Fitting a helical minibinder to an endonuclease

This site on an endonuclease mixes nonpolar side chains with charged ones and an exposed stretch of strand backbone. A binder has to cover the oily surface while compensating any polar groups that it pulls away from water.

Target sequence: MEENKHIVYMLKCKDNTFYTGYTNDLEHRLKMHKEGKGAKYTRGRGPFQVVYIEKHEEKQKAMQREYQIKQLSRIEKIQLIRNWLKEVIQNENTKEL

Starting minibinder, 63 residues: HSPKERRMLKIIALAVLNAAKTILEIDGRSLKRAKRNKSEVKKMEESVRLYRKAVRKAKRLLQ

In silico complex, binder last:
């Protein structure tokens, strides 16, 4: 069921670093990043590419997950993205993810 | 699908495309640097094949 979900996401910044964020409205949040109105960390680091999306039913779980992902090293963040792509491929009966 | 769901699906598909491209670029550079280590080369080549499959799925989702 896909209403206003709690989203943890990662952006690839211009300098190839990763930014992790939380939102309940990803489309609006990505627009804010594009316009330079996103986070202090992302100011001046555009353009951005969203490279990871994780959905949660509860805000508290999403924010805990955001914190956990922020603590990962670059190598660990890359592995998280690889695992997500593997899941996308393995869910071949799902057109929507 | 509602209009909101369709917009979210497009964002997810774009995220998959961006992610696959990013991983291919990273693994491609590592492959070039790791040519002397045969087990690392095989591991990276498997990753490239996996990510090409992910790119195909993401393109289907964008349709």
């Amino acid at each position: 069921m896909e209403e206003n979900k709690h989203i943890v996401y990662m952006l690839k910044c211009k300098d190839n670093t990763f930014y992790t964020g939380y939102t309940n409205d990803l489309e609006h949040r990505l627009k804010m990043h594009k316009e330079g109105k996103g986070a202090k960390y992302t100011r001046g680091r555009g353009p951005f590419q969203v490279v990871y999306i994780e959905k949660h039913e509860e805000k508290q779980k999403a924010m805990q997950r955001e914190y956990q992902i922020k603590q990962l090293s670059r190598i660990e963040k890359i592995q998280l993205i690889r695992n997500w792509l593997k899941e996308v491929i393995q869910n071949e009966n799902t057109k929507e993810l | 699908h509602s209009p909101k769901e369709r917009r979210m699906l497009k964002i997810i598909a774009l995220a998959v495309l961006n992610a696959a491209k990013t991983i291919l670029e990273i693994d491609g550079r590592s492959l070039k640097r790791a040519k002397r280590n045969k087990s690392e080369v095989k591991k990276m080549e498997e990753s490239v094949r996996l990510y090409r499959k992910a790119v195909r799925k993401a393109k289907r989702l964008l349709q």

All structures and binding effects described here are computed, and none has been measured. The binder's first helix supplies most of the starting interface, with help from its third. Mutations always refer to the binder, and each mutant is compared with the reference, the best design up to that point.

The mutant I26Q with K35E is predicted to bind more tightly and becomes the reference. On the first helix, glutamine 26 rests against target I78 as isoleucine did, while position 35, on the second helix, has no lasting contact. A polar tip may suit the end of the interface, but neither mutation can be credited alone.

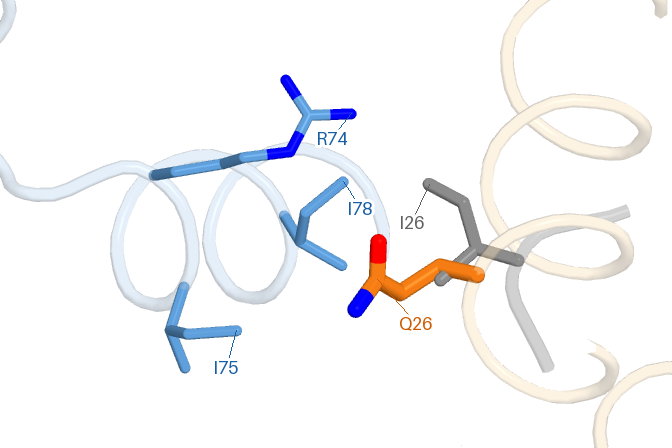
I26Q near target R74, I75 and I78, with the old side chain gray, the new one orange and target residues blue. Each close-up shows one of several predicted models, with close polar atoms joined by dashes; only those that persist from model to model count as bonds in the text.

Adding E5R and E46P is computed to be favorable, and both are kept. Arginine 5 just brushes target K95, where glutamate had no steady partner, and proline 46 sits in a loop without engaging the target. These sparse contacts do not explain the gain.

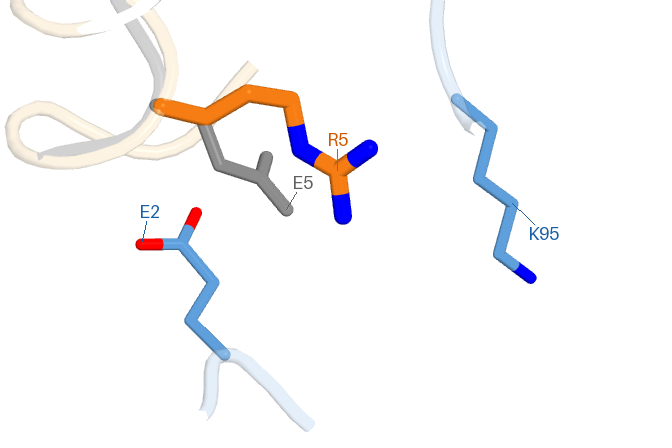
E5R with target E2 and K95.

V16A, D27E and N37K together leave predicted binding about the same, so the reference stands. Alanine 16 gives up most of valine's contact with target L85 and V88, while the longer glutamate 27 forms a salt bridge with target R82. Position 37 stays off the interface. A loss and a gain may cancel, or both may matter little.

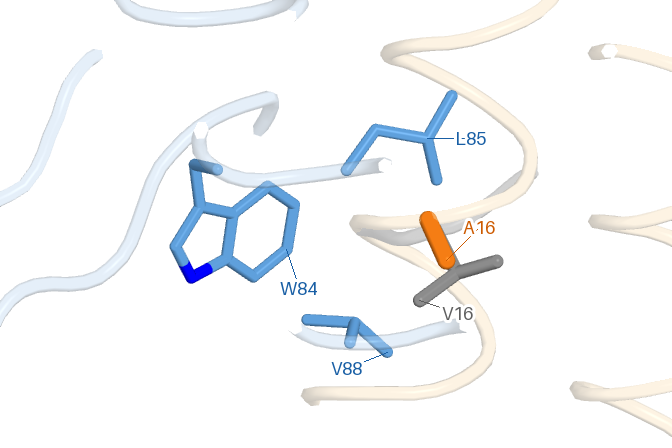
V16A beside target W84, L85 and V88.

The pair I11K and A15M ranks worse. Isoleucine 11 lay against target L26, E27 and L30; lysine trades this for a salt bridge to E27, which loses its pairing with binder R7. Methionine 15 keeps alanine's neighbors, but binder N18 loses its hydrogen bond to the backbone of target V50. Lost nonpolar cover or added bulk could be responsible.

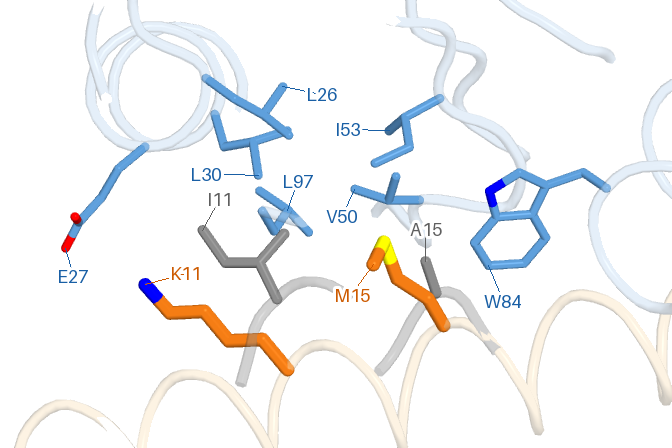
A15M and I11K among target L26, E27, L30, V50, I53 and W84.

With N18Y and K57P, the binder is predicted to bind far more weakly. Tyrosine 18 still meets target Q49 but lacks the hydrogen bond to V50. Proline 57 abandons lysine's contacts with target V88, I89 and N91 and, having no backbone NH, may also distort the third helix.

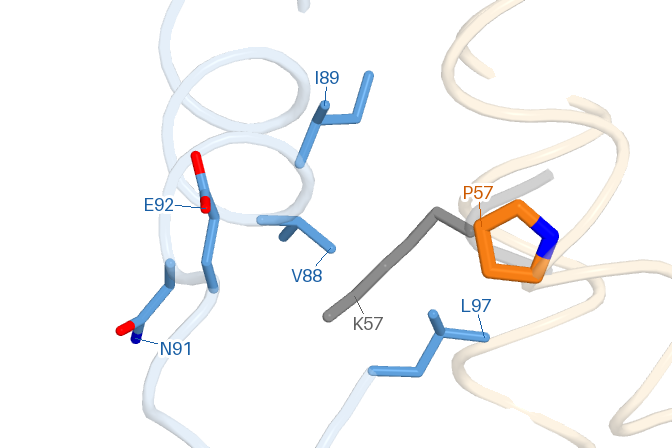
K57P with target V88, I89, N91 and L97.

S2Y plus V16F is computed to be unfavorable. Position 2 has no stable partner in either form. Phenylalanine 16 reaches target W84 and L97 as well as L85 and V88, yet binder A15 and A19 lose contact with target W84 and L85, respectively. The ring may gain its contacts at its neighbors' expense.

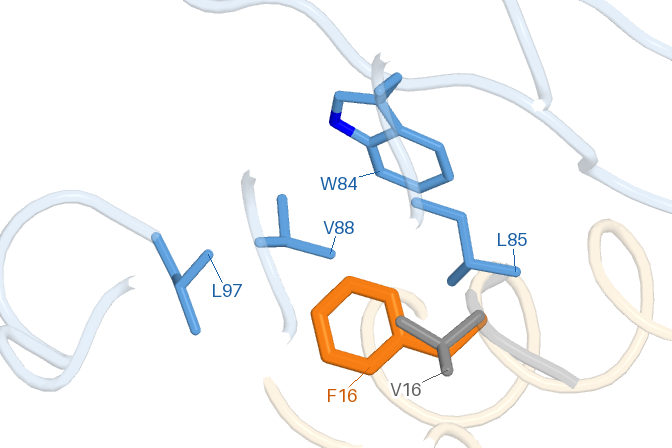
V16F against target W84, L85, V88 and L97.

Combining R5E with V16A makes no clear difference to the ranking, and the pair is set aside. Restoring glutamate removes a glancing contact with target K95, and alanine again draws back from target L85 and V88. Neither arginine 5 nor valine 16 appears essential.

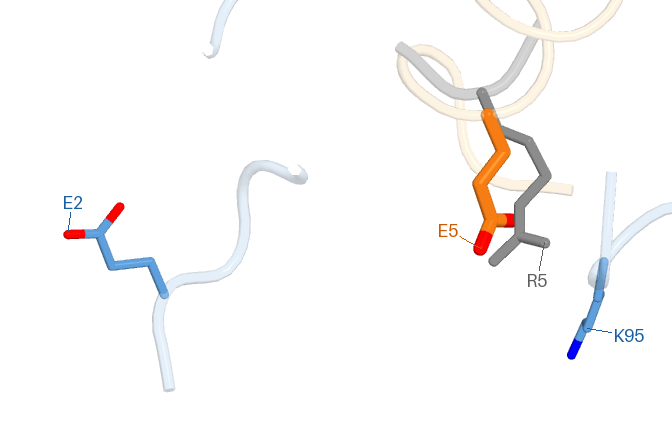
R5E near target E2 and K95.

R6L, V16A and K38I are predicted to improve binding, and all three enter the reference. Positions 6 and 38 make no steady contact, and alanine 16 only grazes target W84, L85 and V88. Elsewhere, binder R5 meets target E2, and binder V48 and Y51 settle against target L97. Since V16A appeared in two neutral mutants, the other mutations may contribute indirectly, though this is not isolated.

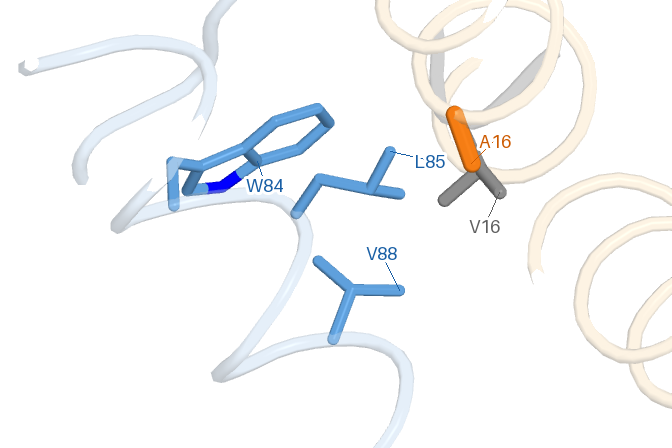
V16A facing target W84, L85 and V88.

I11L with N18Q ranks about level with the reference and is not adopted. Leucine 11 retains contact with target E27 and L30 and adds L26. Glutamine 18 preserves the hydrogen bond to the backbone of target V50. Both positions seem to accept a new shape when the chemistry is conserved.

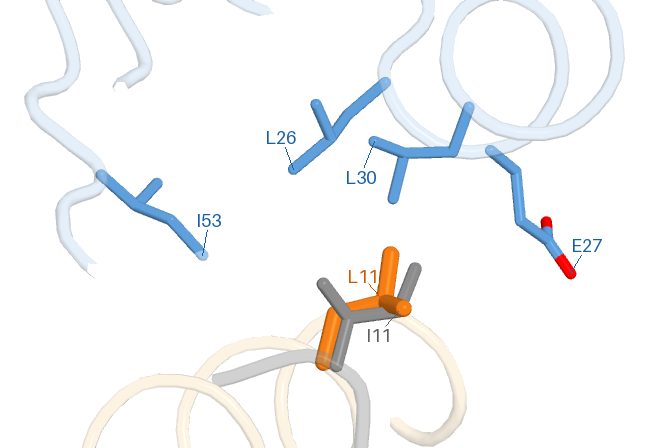
I11L among target L26, E27, L30 and I53.

A19L and L62F are predicted to impair binding greatly. Leucine 19 adds target V51 and I81 to alanine's contacts, and phenylalanine 62, on the third helix, adds target I89. However, binder N18 loses its bond to target V50. Extra bulk at 19 plausibly nudges the helix out of register with the strand, so touching more residues need not mean fitting better.

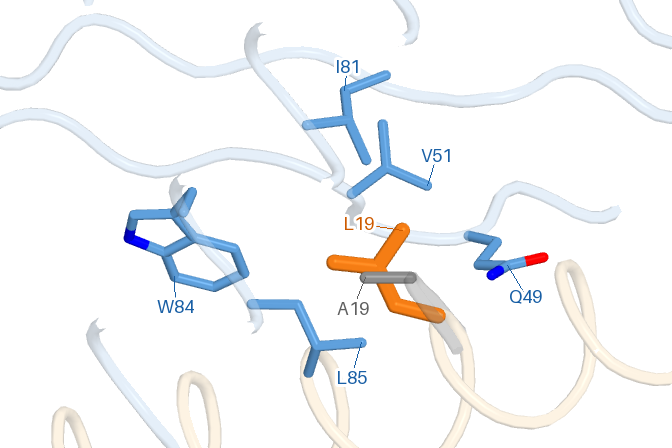
A19L with target Q49, V51, I81, W84 and L85.

The mutant carrying N18L, T22D and R52N ranks far worse. It cannot be placed reliably on the target, so its new contacts are unknown. In the reference, these positions engage target Q49 and V50, F18, and E92, respectively. Leucine's side chain cannot hydrogen bond, and aspartate would bring charge beside an aromatic ring; either might contribute.

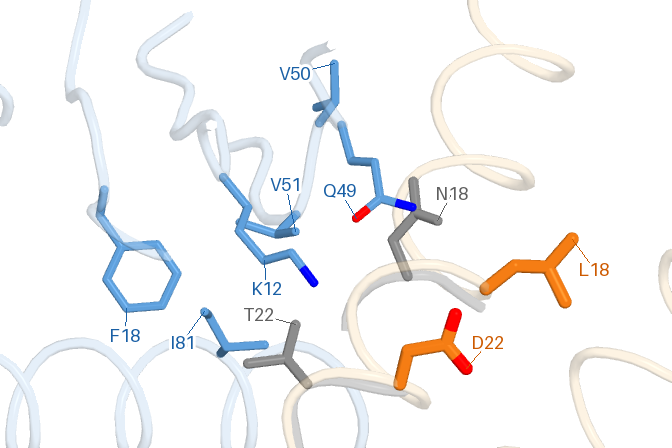
T22D and N18L with target K12, F18, Q49 and V50.

For N18M with R52M, the computed effect is strongly unfavorable. Methionine 18 touches target Q49 without bonding to V50, methionine 52 lets go of target E92, and the binder shifts position. This again suggests that nonpolar contact cannot replace the amide at 18, although the loss at 52 may also count.

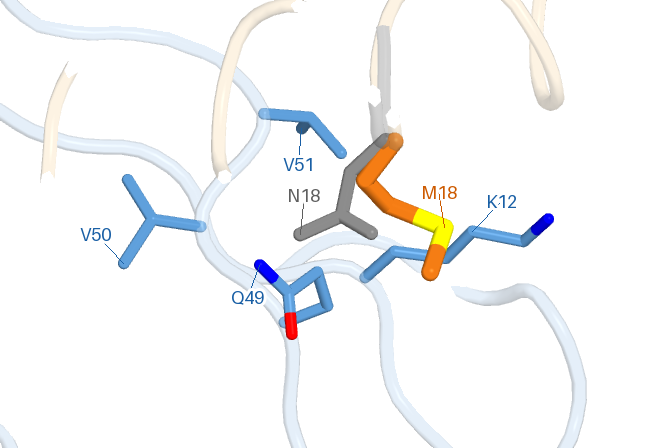
N18M beside target K12, Q49, V50 and V51.

Predicted binding is essentially unchanged by L14I and E25D, and neither is retained. Position 14 skims target V50 before and after. Aspartate 25 keeps the salt bridge to target K12, suggesting that charge matters more here than side-chain length.

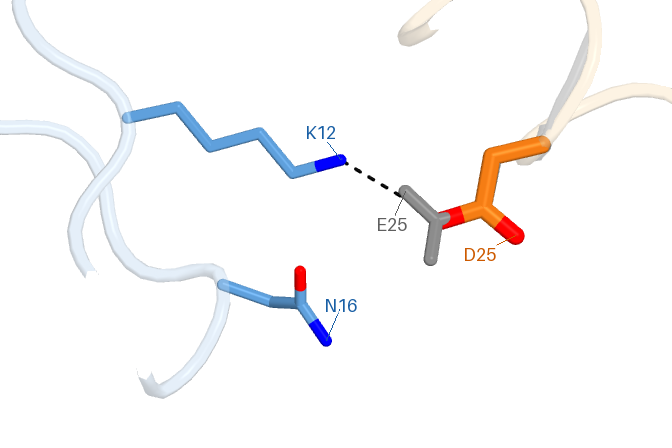
E25D with target K12 and N16.

A binder with A19Y and I23K is predicted to bind more weakly. Tyrosine 19 contacts target L85 and I89 but leaves W84, while lysine 23 loses isoleucine's contact with target R82. The binder moves, and its N18 no longer bonds to target V50. Crowding at 19 and repulsion between like charges at 23 are both plausible causes.

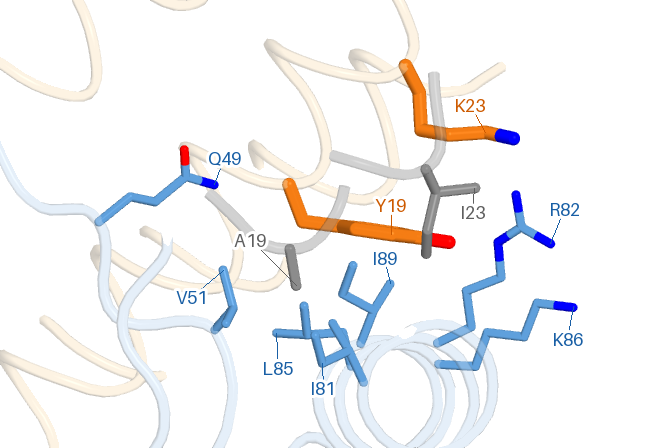
A19Y and I23K near target R82, L85 and I89.

A15L together with N18S ranks far worse. No dependable bound arrangement emerges, so the explanation is tentative. Alanine 15 sat against target V50 and W84, where leucine may not fit, and serine 18 may be too short to reach the target backbone as asparagine did.

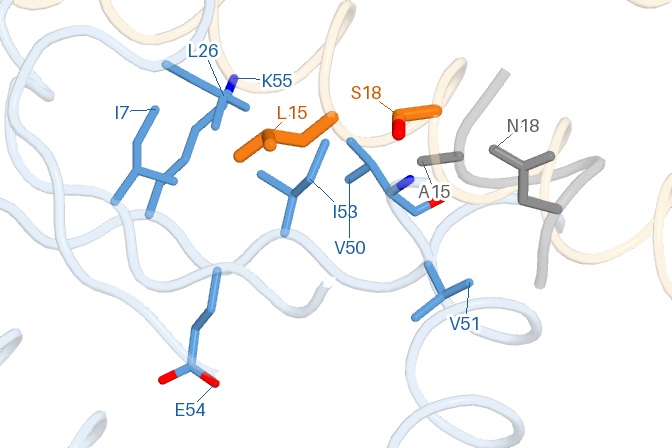
A15L and N18S, laid onto the reference's pose, near target I7, L26, V50, V51 and I53.

D27Y plus V48A is computed to be highly unfavorable. Tyrosine 27 replaces the salt bridge to target R82 with a hydrogen bond, and alanine 48 loses valine's contact with target L97. Charge pairing and nonpolar cover disappear together, so their costs cannot be separated.

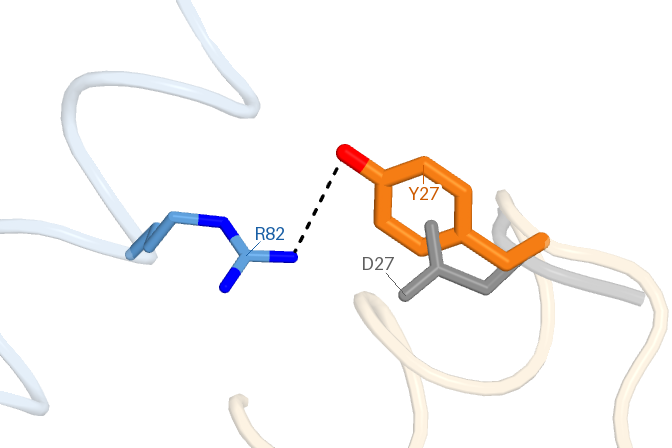
D27Y with target R82.

L14A and R56Y have little net effect on predicted binding, leaving the reference in place. Position 14 remains at the fringe of target V50. Tyrosine 56 gives up the salt bridge to target E92, but binder R52 forms one instead, which may compensate.

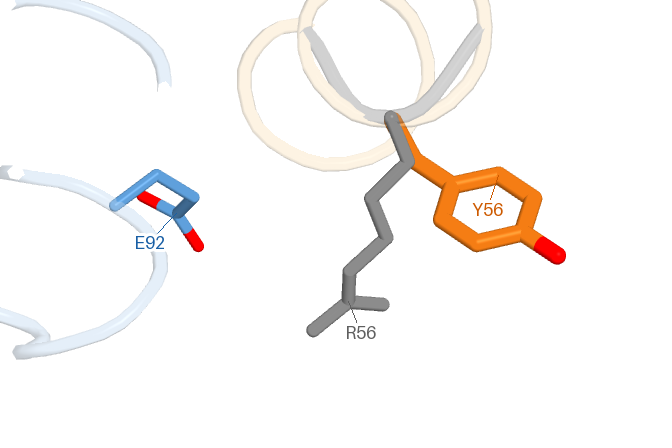
R56Y near target E92.

The combination M8L, Y51R and R56M ranks about the same and is not carried forward. Leucine 8 loosens contact with target L26, which binder I11 picks up. Methionine 56 loses the salt bridge to target E92, while arginine 51 leaves target L97 to supply one. That glutamate appears to accept a partner from several positions on the third helix.

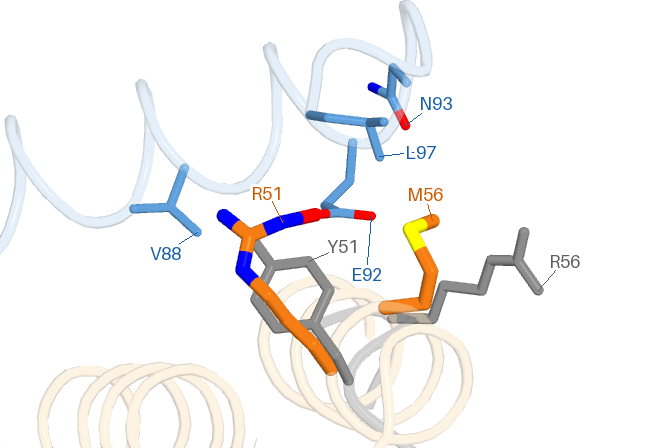
Y51R and R56M with target V88, E92, N93 and L97.

The best design overall carries E5R, R6L, V16A, I26Q, K35E, K38I and E46P. It ranks far better than the start, and its interface is predicted with confidence.

Final sequence: HSPKRLRMLKIIALAALNAAKTILEQDGRSLKRAERNISEVKKMEPSVRLYRKAVRKAKRLLQ

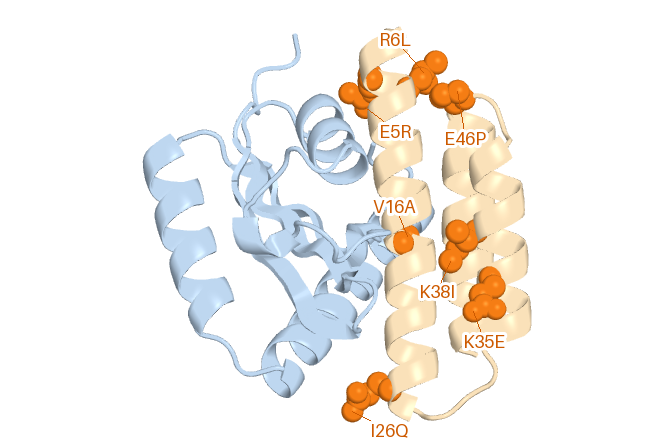
The final complex, with the target pale blue, the binder pale orange and side chains that differ from the start as orange spheres.

The predictions favor a first helix that lies close to the target, with alanine at binder positions 15 and 19 against target V50, W84 and L85, and a side-chain amide at 18, asparagine or glutamine, bonded to the backbone of target V50. Every mutant that lost this bond ranked worse, although each carried several mutations. Binder position 16 accepts alanine or valine, and position 11 suits isoleucine or leucine beside target L30.

Around this center, the favored designs pair charges: binder R7 with target E27, an acid at 25 with target K12, an acid at 27 with target R82, and a third-helix arginine with target E92. The best design also keeps binder I23 against target R82 and binder V48 against target L97. The predictions argue against bulky side chains at 15, 16 and 19 and against losing the amide at 18. More tentatively, they disfavor lysine at 11 or 23, an uncharged residue at 27, and proline within the third helix.